Side-chain changes in a minibinder against Bifidobacterium RuvA

The target was RuvA from Bifidobacterium, a protein involved in the branch migration of Holliday junctions.

Target sequence: MISTLTGRVESVEASSAVIEVHGVGYEVRMAAADLAALHAGQETHVFTSLTISQDAITLFGFLSPASKRMFLQLQKVSGIGPKVALSLLSTLPPGPSGQGRRGRRHGGIVQGSGPGQKRRTEDHP

Starting binder, a helical design of 92 residues: DEEEEEEEEELEQLRNFIKGARKLFPDFDPIETLREVYEKVKDLKTPEERQEKIKELKKKEPDPKGKELLAVIRAFFAIFGVDIVEKFLEAQ

Predicted complex (target, then binder):
Amino acid sequence: MISTLTGRVESVEASSAVIEVHGVGYEVRMAAADLAALHAGQETHVFTSLTISQDAITLFGFLSPASKRMFLQLQKVSGIGPKVALSLLSTLPPGPSGQGRRGRRHGGIVQGSGPGQKRRTEDHP
Amino acid sequence: DEEEEEEEEELEQLRNFIKGARKLFPDFDPIETLREVYEKVKDLKTPEERQEKIKELKKKEPDPKGKELLAVIRAFFAIFGVDIVEKFLEAQ
Repeated sequence: MISTLTGRVESVEASSAVIEVHGVGYEVRMAAADLAALHAGQETHVFTSLTISQDAITLFGFLSPASKRMFLQLQKVSGIGPKVALSLLSTLPPGPSGQGRRGRRHGGIVQGSGPGQKRRTEDHP
Repeated sequence: DEEEEEEEEELEQLRNFIKGARKLFPDFDPIETLREVYEKVKDLKTPEERQEKIKELKKKEPDPKGKELLAVIRAFFAIFGVDIVEKFLEAQ
């Protein structure tokens, strides 16, 4: 449903950030490493996963599509919920803006041809 | 070699996930749990059989935190495959 948000970081808290998009503030739960990379006032593009339950509507956010894909893959296993998945993702480096590479769309665990920054080669114009 | 670089990246990701598992489950040893599970699934022929075996081990685990760790271990087999898990354990 909601797959991305592009807007201004309104606030950053311990477990979430508020992303303002056209006057609407979206609370987005994110890994601690990703939150550490955000600052209020910054423009950002966040990849999201919407979870709807009987008790809550929660947005989870990621700075890369690979991180979102891993979040979803971890939860395919019964007994892993979003809190555990997000905690495991906090052990990985922050999203790609920290590396300065390109917008490659291969997750680090999916296939071999798209794992993070290696050399300067490949399809990274 | 490019296949070796990709393997090294997967090993690094698994290494980091193990660090996370140590923080999430301080009363358990995630490497020894991973090794015990590996020994029980290494001779099964398909990923599906390995997944079902780990699911059975999780059902038998009495400690809720132990069940959660086994779910995480099950995810490691699903994401990285038995070959990466084997190589990780060999390096320990």

The site comprised the target's helical residues M70, Q73, L74, S87 and L88, the intervening loop from V77 to I80, and loop residues T91 and L92. Binder helices 1 and 4 supplied most of the contacts. All structures and binding effects described here, however plausible, were computed and not measured. Each candidate carried a mutation in the binder and was compared with the working design, the best obtained up to that point.

1. A21F replaced an alanine in helix 1 that grazed target L88. The candidate ranked far worse, and no reliable binding arrangement emerged. A phenyl ring probably needed more room than this position offered.

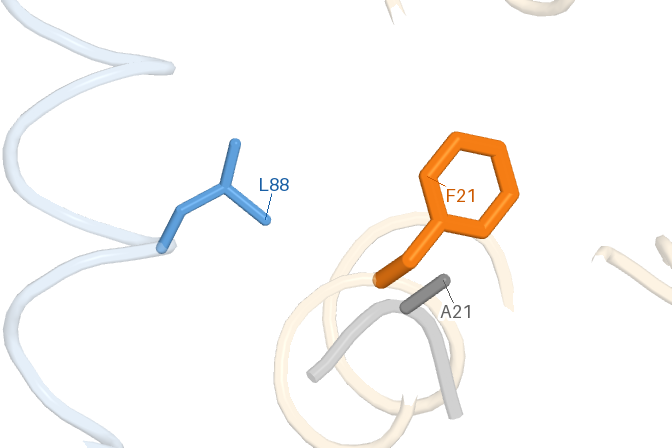
A21F beside target L88, with the old side chain gray, the new one orange and target residues blue. Each close-up shows one of several predicted models, with close polar atoms joined by dashes; the text counts only contacts that most of the models share.

2. F80I altered a helix 4 residue with no persistent target contact. The modelled interface deteriorated severely, leaving the binder's placement uncertain. The contacts did not explain this; the ring may have supported the binder's own fold.

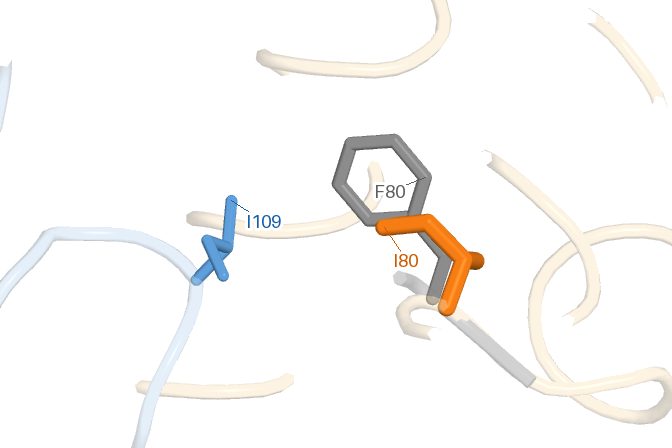
F80I, shown with target I109.

3. K58E reversed the charge of a helix 3 lysine that hydrogen-bonded to the backbone of target S78. This was expected to reduce affinity greatly, and no dependable complex was obtained. Glutamate cannot donate that bond and may have been repelled by the loop's carbonyl oxygens.

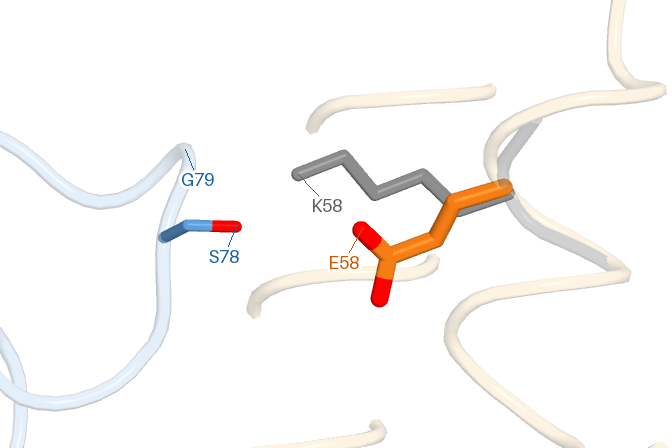
K58E near target S78 and G79.

4. L24F enlarged a helix 1 leucine that rested against target S87 and L88. By the score, the candidate was far inferior, with no convincing docked position. The rigid ring presumably fitted the target helix less well than leucine did.

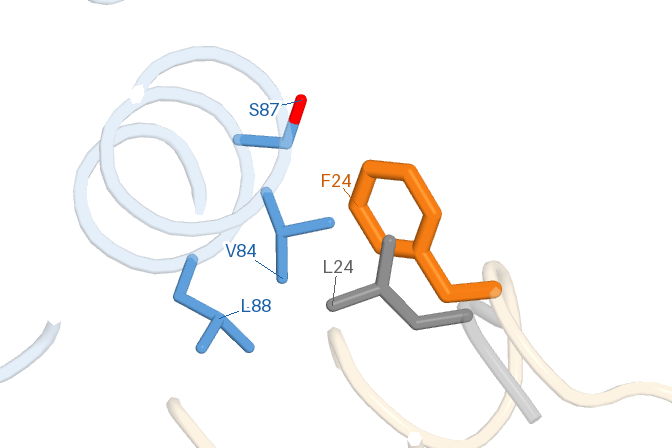
L24F with target V84, S87 and L88.

5. A71L lengthened a helix 4 side chain lying against target G79. The candidate ranked much worse and could not be placed reliably. Glycine lets a partner approach the backbone closely, so leucine probably held the surfaces apart.

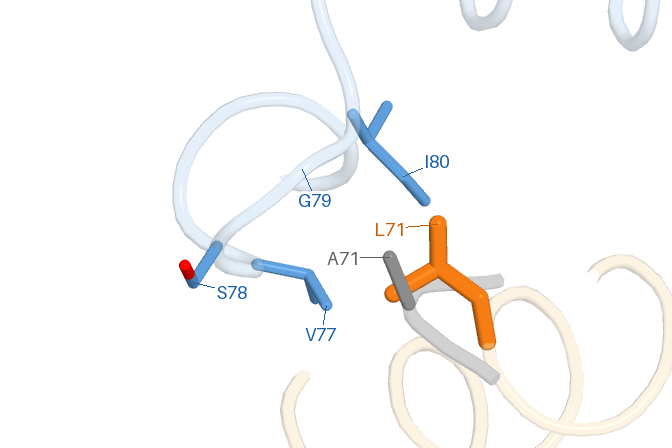
A71L beside the target loop from V77 to I80.

6. F17N put a polar amide in helix 1 where phenylalanine had contacted target M70, L88 and L92. A large loss of affinity was predicted, and the binding arrangement became uncertain. Asparagine was probably too small and polar for this hydrophobic patch.

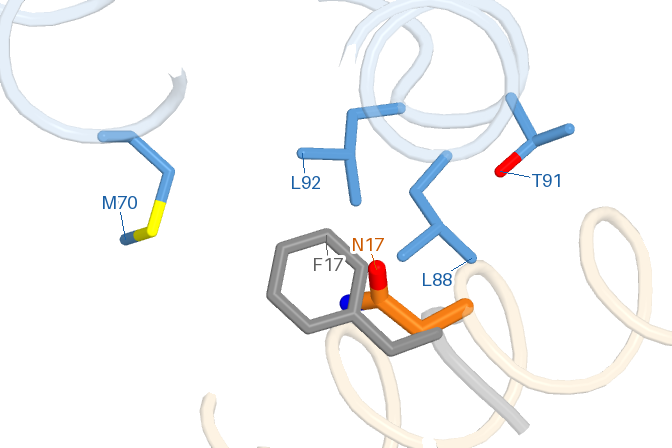
F17N with target M70, L88, T91 and L92.

7. F17L exchanged the same phenylalanine, with its contacts to target M70, L88 and L92, for leucine. The modelled interface improved, and this became the working design. L17 retained M70 and L88 but not L92, while the binder shifted and its K58 lost the hydrogen bond to target S78. Taken with F17N, this suggested that the patch needed hydrophobicity but not an aromatic ring.

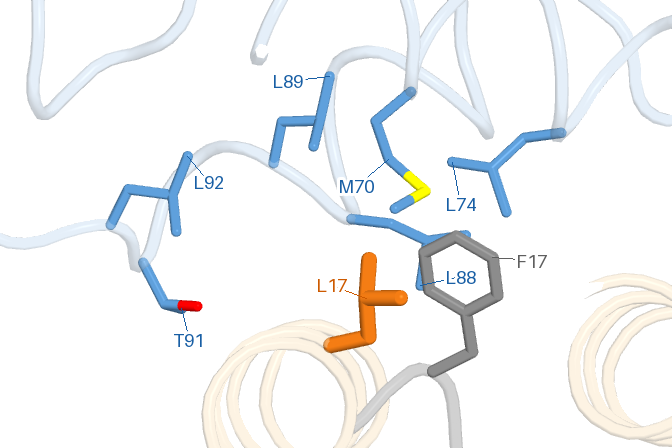
F17L among target M70, L74, L88 and L92.

8. F76N replaced a helix 4 phenylalanine that only brushed target L74. The candidate was far inferior by the score. N76 held no lasting contact, although the binder moved to restore the K58 hydrogen bond, bring L17 against target L74 and bring A71 against target I80. Those gains were apparently outweighed, perhaps by poorer packing within the binder.

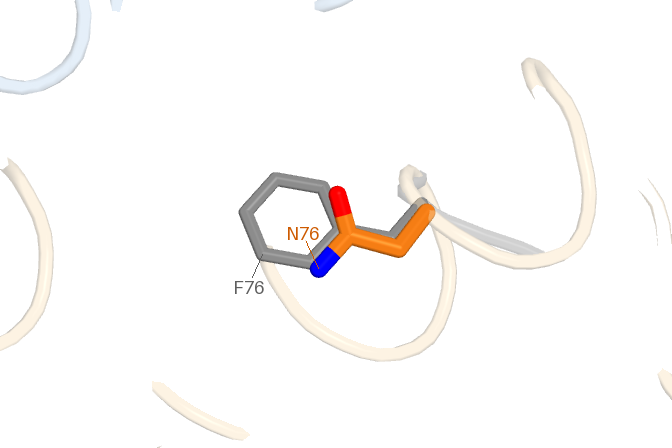
Close-up of F76N, with no target residue near enough to be drawn.

9. F80I was tested again, now alongside L17, where the phenylalanine lightly touched target M70. The candidate ranked far worse. The binder shifted, and the isoleucine made no stable target contact. Losses in both backgrounds were consistent with a structural role for the ring.

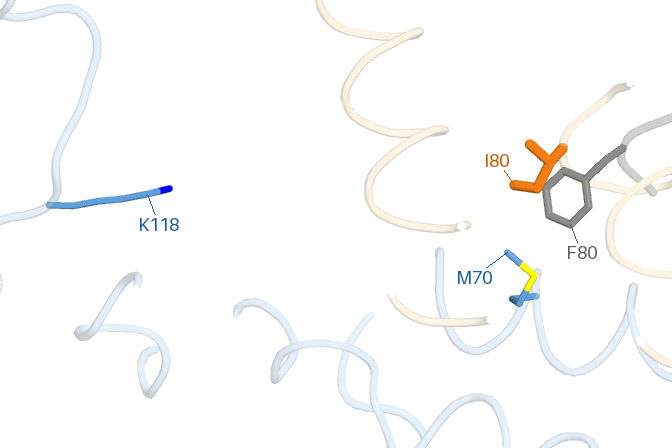
F80I with target M70 and K118.

10. A75D introduced a charge in helix 4 where alanine met target V77. The modelled interface deteriorated sharply, and no trustworthy placement was found. Burying a carboxylate against valine would probably have cost its hydration with little in return.

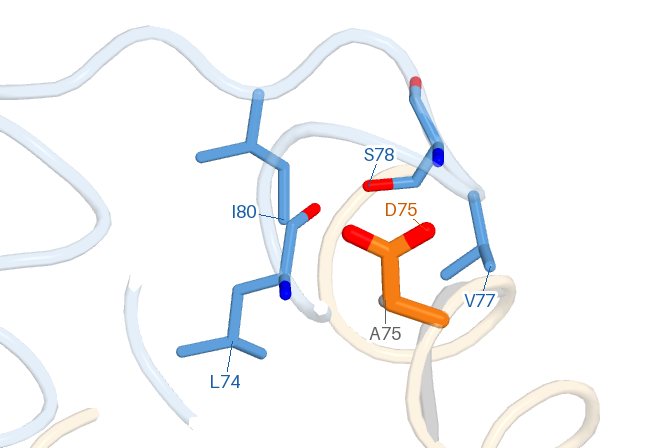
A75D with target L74, V77, S78 and I80.

11. I79V shortened a helix 4 isoleucine that contacted target Q73 and L74. The ranking was essentially unchanged, so the working design stood. Valine touched target M70 and Q73, apparently trading one hydrophobic neighbour for another.

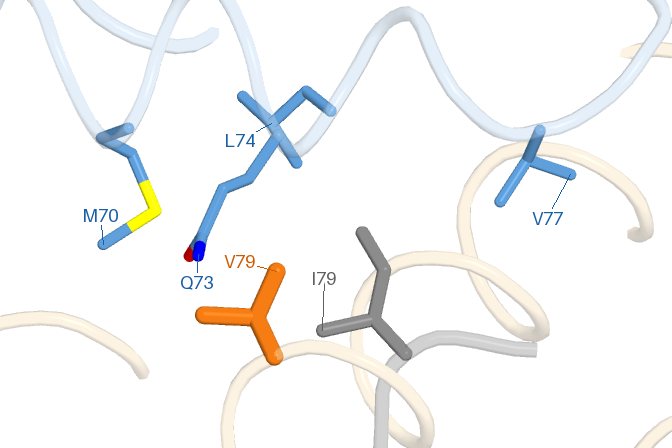
I79V with target M70, Q73, L74 and V77.

12. E10K reversed a charge in helix 1 at a position without sustained target contact. Predicted affinity stayed about level, and the mutation was not kept. Lysine likewise remained clear of the target, which probably explained the indifference.

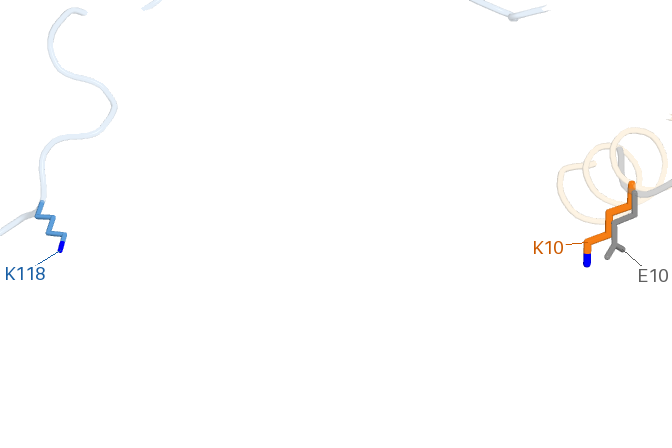
E10K, shown with target K118.

13. Q13F placed an aromatic ring in helix 1 where glutamine had skimmed target M70. The candidate ranked worse. F13 lay against target M70 and L92, and the shifted binder regained the hydrogen bond from K58 to target S78. The contacts did not account for the decline, showing that added contact need not improve a design.

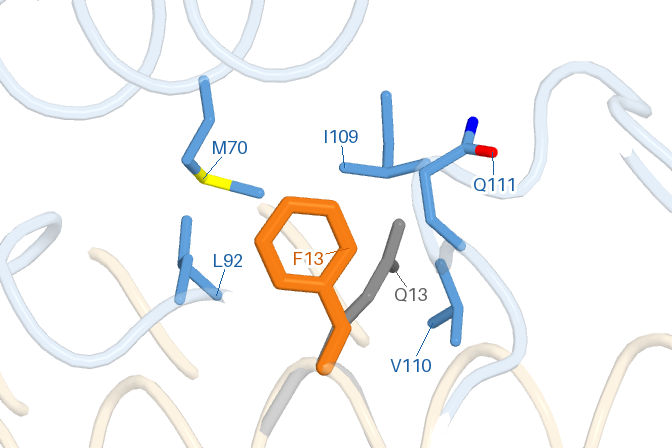
Q13F with target M70, L92 and I109 to Q111.

14. I79M offered a longer, flexible side chain in place of the isoleucine against target Q73 and L74. By the score the two designs were comparable, and isoleucine was retained. Methionine kept those neighbours and added target M70, while a shift brought binder L17 against target L92. As with valine, the position seemed tolerant of different nonpolar shapes.

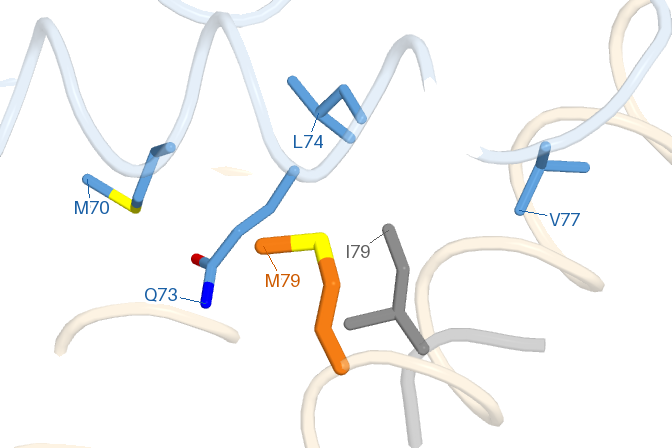
I79M with target M70, Q73, L74 and V77.

15. V72W put tryptophan in helix 4 where valine nestled against target I80 and L88. Affinity was expected to fall steeply, and no credible complex resulted. The indole was probably too large for the space between these hydrophobic residues.

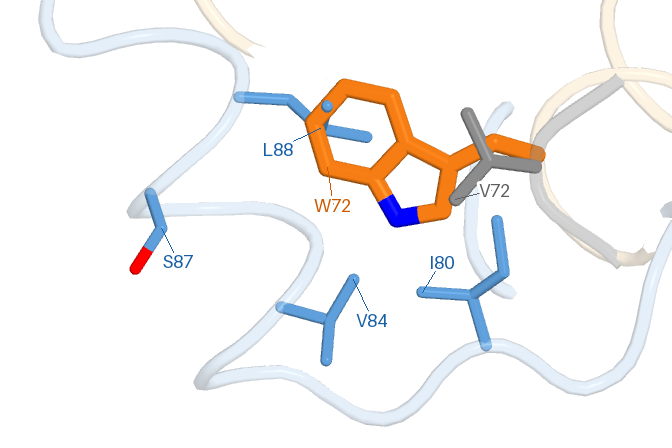
V72W with target I80, V84, S87 and L88.

16. F76Y added a hydroxyl to the ring that made glancing contact with target L74. The candidate ranked far worse, although tyrosine packed against L74. Since asparagine had also fared badly, the likely cause was a polar group in an environment suited to a wholly nonpolar side chain.

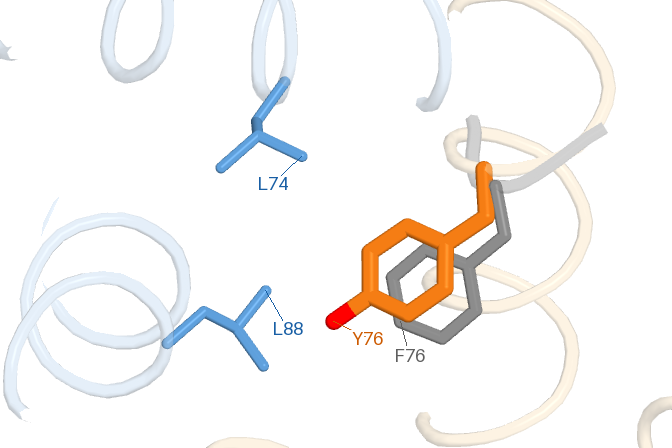
F76Y with target L74 and L88.

17. D83E lengthened an acidic residue in helix 5 that had no regular target contact. The modelled interface was neither better nor worse to any clear degree, and aspartate stayed. The binder shifted, but E83 also found no steady partner, as might be expected for a conservative change outside the interface.

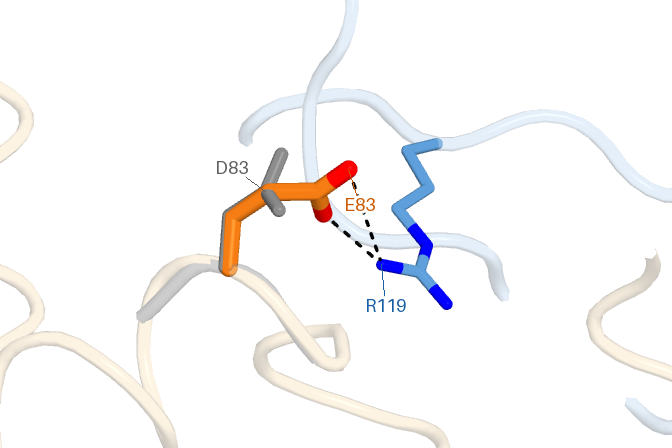
D83E, shown with target R119.

18. N16Y replaced a helix 1 asparagine that contacted target L92 and formed a backbone hydrogen bond to target T91. The mutation was expected to enhance affinity and joined L17 in the working design. Y16 preserved the bond and packed against target T91, L92 and P93. With the accompanying shift, binder K58 again bonded to target S78 and binder A71 reached target I80. The broad ring probably covered the loop more fully, though the repositioning may also have helped.

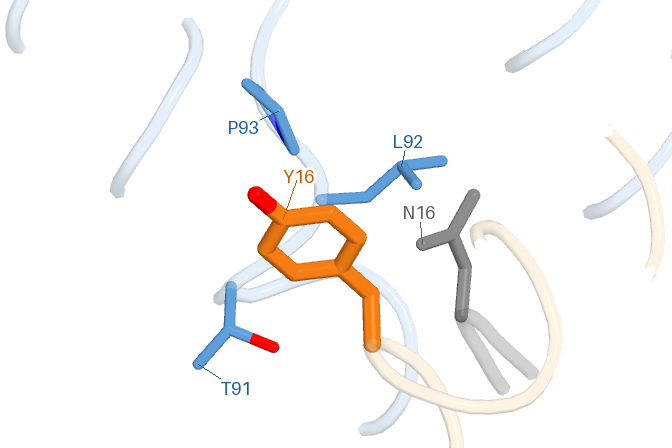
N16Y with target T91, L92 and P93.

19. R74Q removed the charge from a helix 4 residue that lay against target V77. The candidate was superior by the score and was carried forward. Glutamine kept the V77 contact, and the binder shifted again. The contacts gave no clear reason, but a shorter, neutral side chain may have sat more easily beside valine.

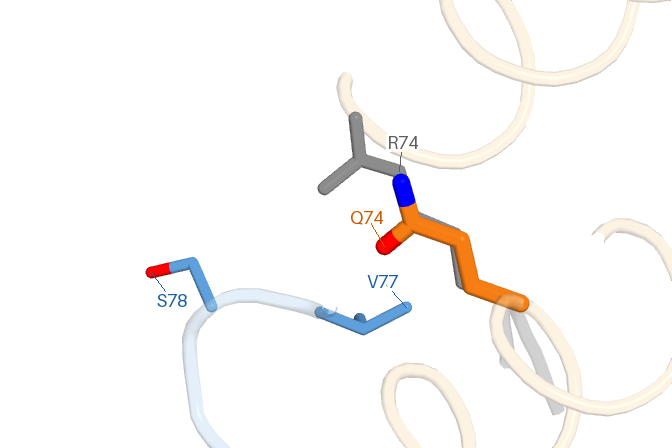
R74Q with target V77 and S78.

The best design overall combined N16Y, F17L and R74Q. It ranked far better than the starting binder, and its interface was predicted with confidence.

Final binder sequence: DEEEEEEEEELEQLRYLIKGARKLFPDFDPIETLREVYEKVKDLKTPEERQEKIKELKKKEPDPKGKELLAVIQAFFAIFGVDIVEKFLEAQ

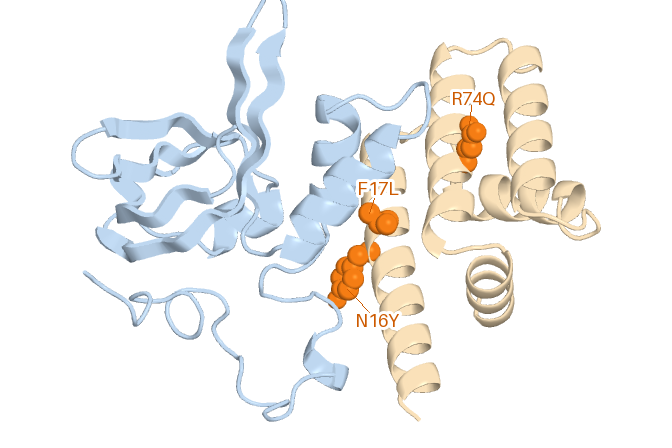
The whole final complex, with the target pale blue, the binder pale orange and side chains that differ from the start as orange spheres.

The predictions favored a closely fitted, largely hydrophobic interface. In binder helix 1, this meant tyrosine at 16 over target T91 to P93, leucine at 17 against target M70 and L88, and leucine at 24 against target V84, S87 and L88. In helix 4, it meant small nonpolar residues at 71, 72 and 75, facing target L74, V77, G79, I80 and L88, with glutamine preferred to arginine at 74. Binder position 79, beside target M70, Q73 and L74, accepted isoleucine, valine or methionine. Lysine was favored over glutamate at binder 58, near the backbone of target S78, and phenylalanine was best retained at binder 76 and 80 despite little direct contact.

The changes to avoid in the binder, by these predictions, were added bulk at 21, 24, 71 and 72, phenylalanine at 13, polar groups at 17 and 76, and negative charge at 58 and 75. The substitutions tested at 10 and 83, away from the interface, made little difference.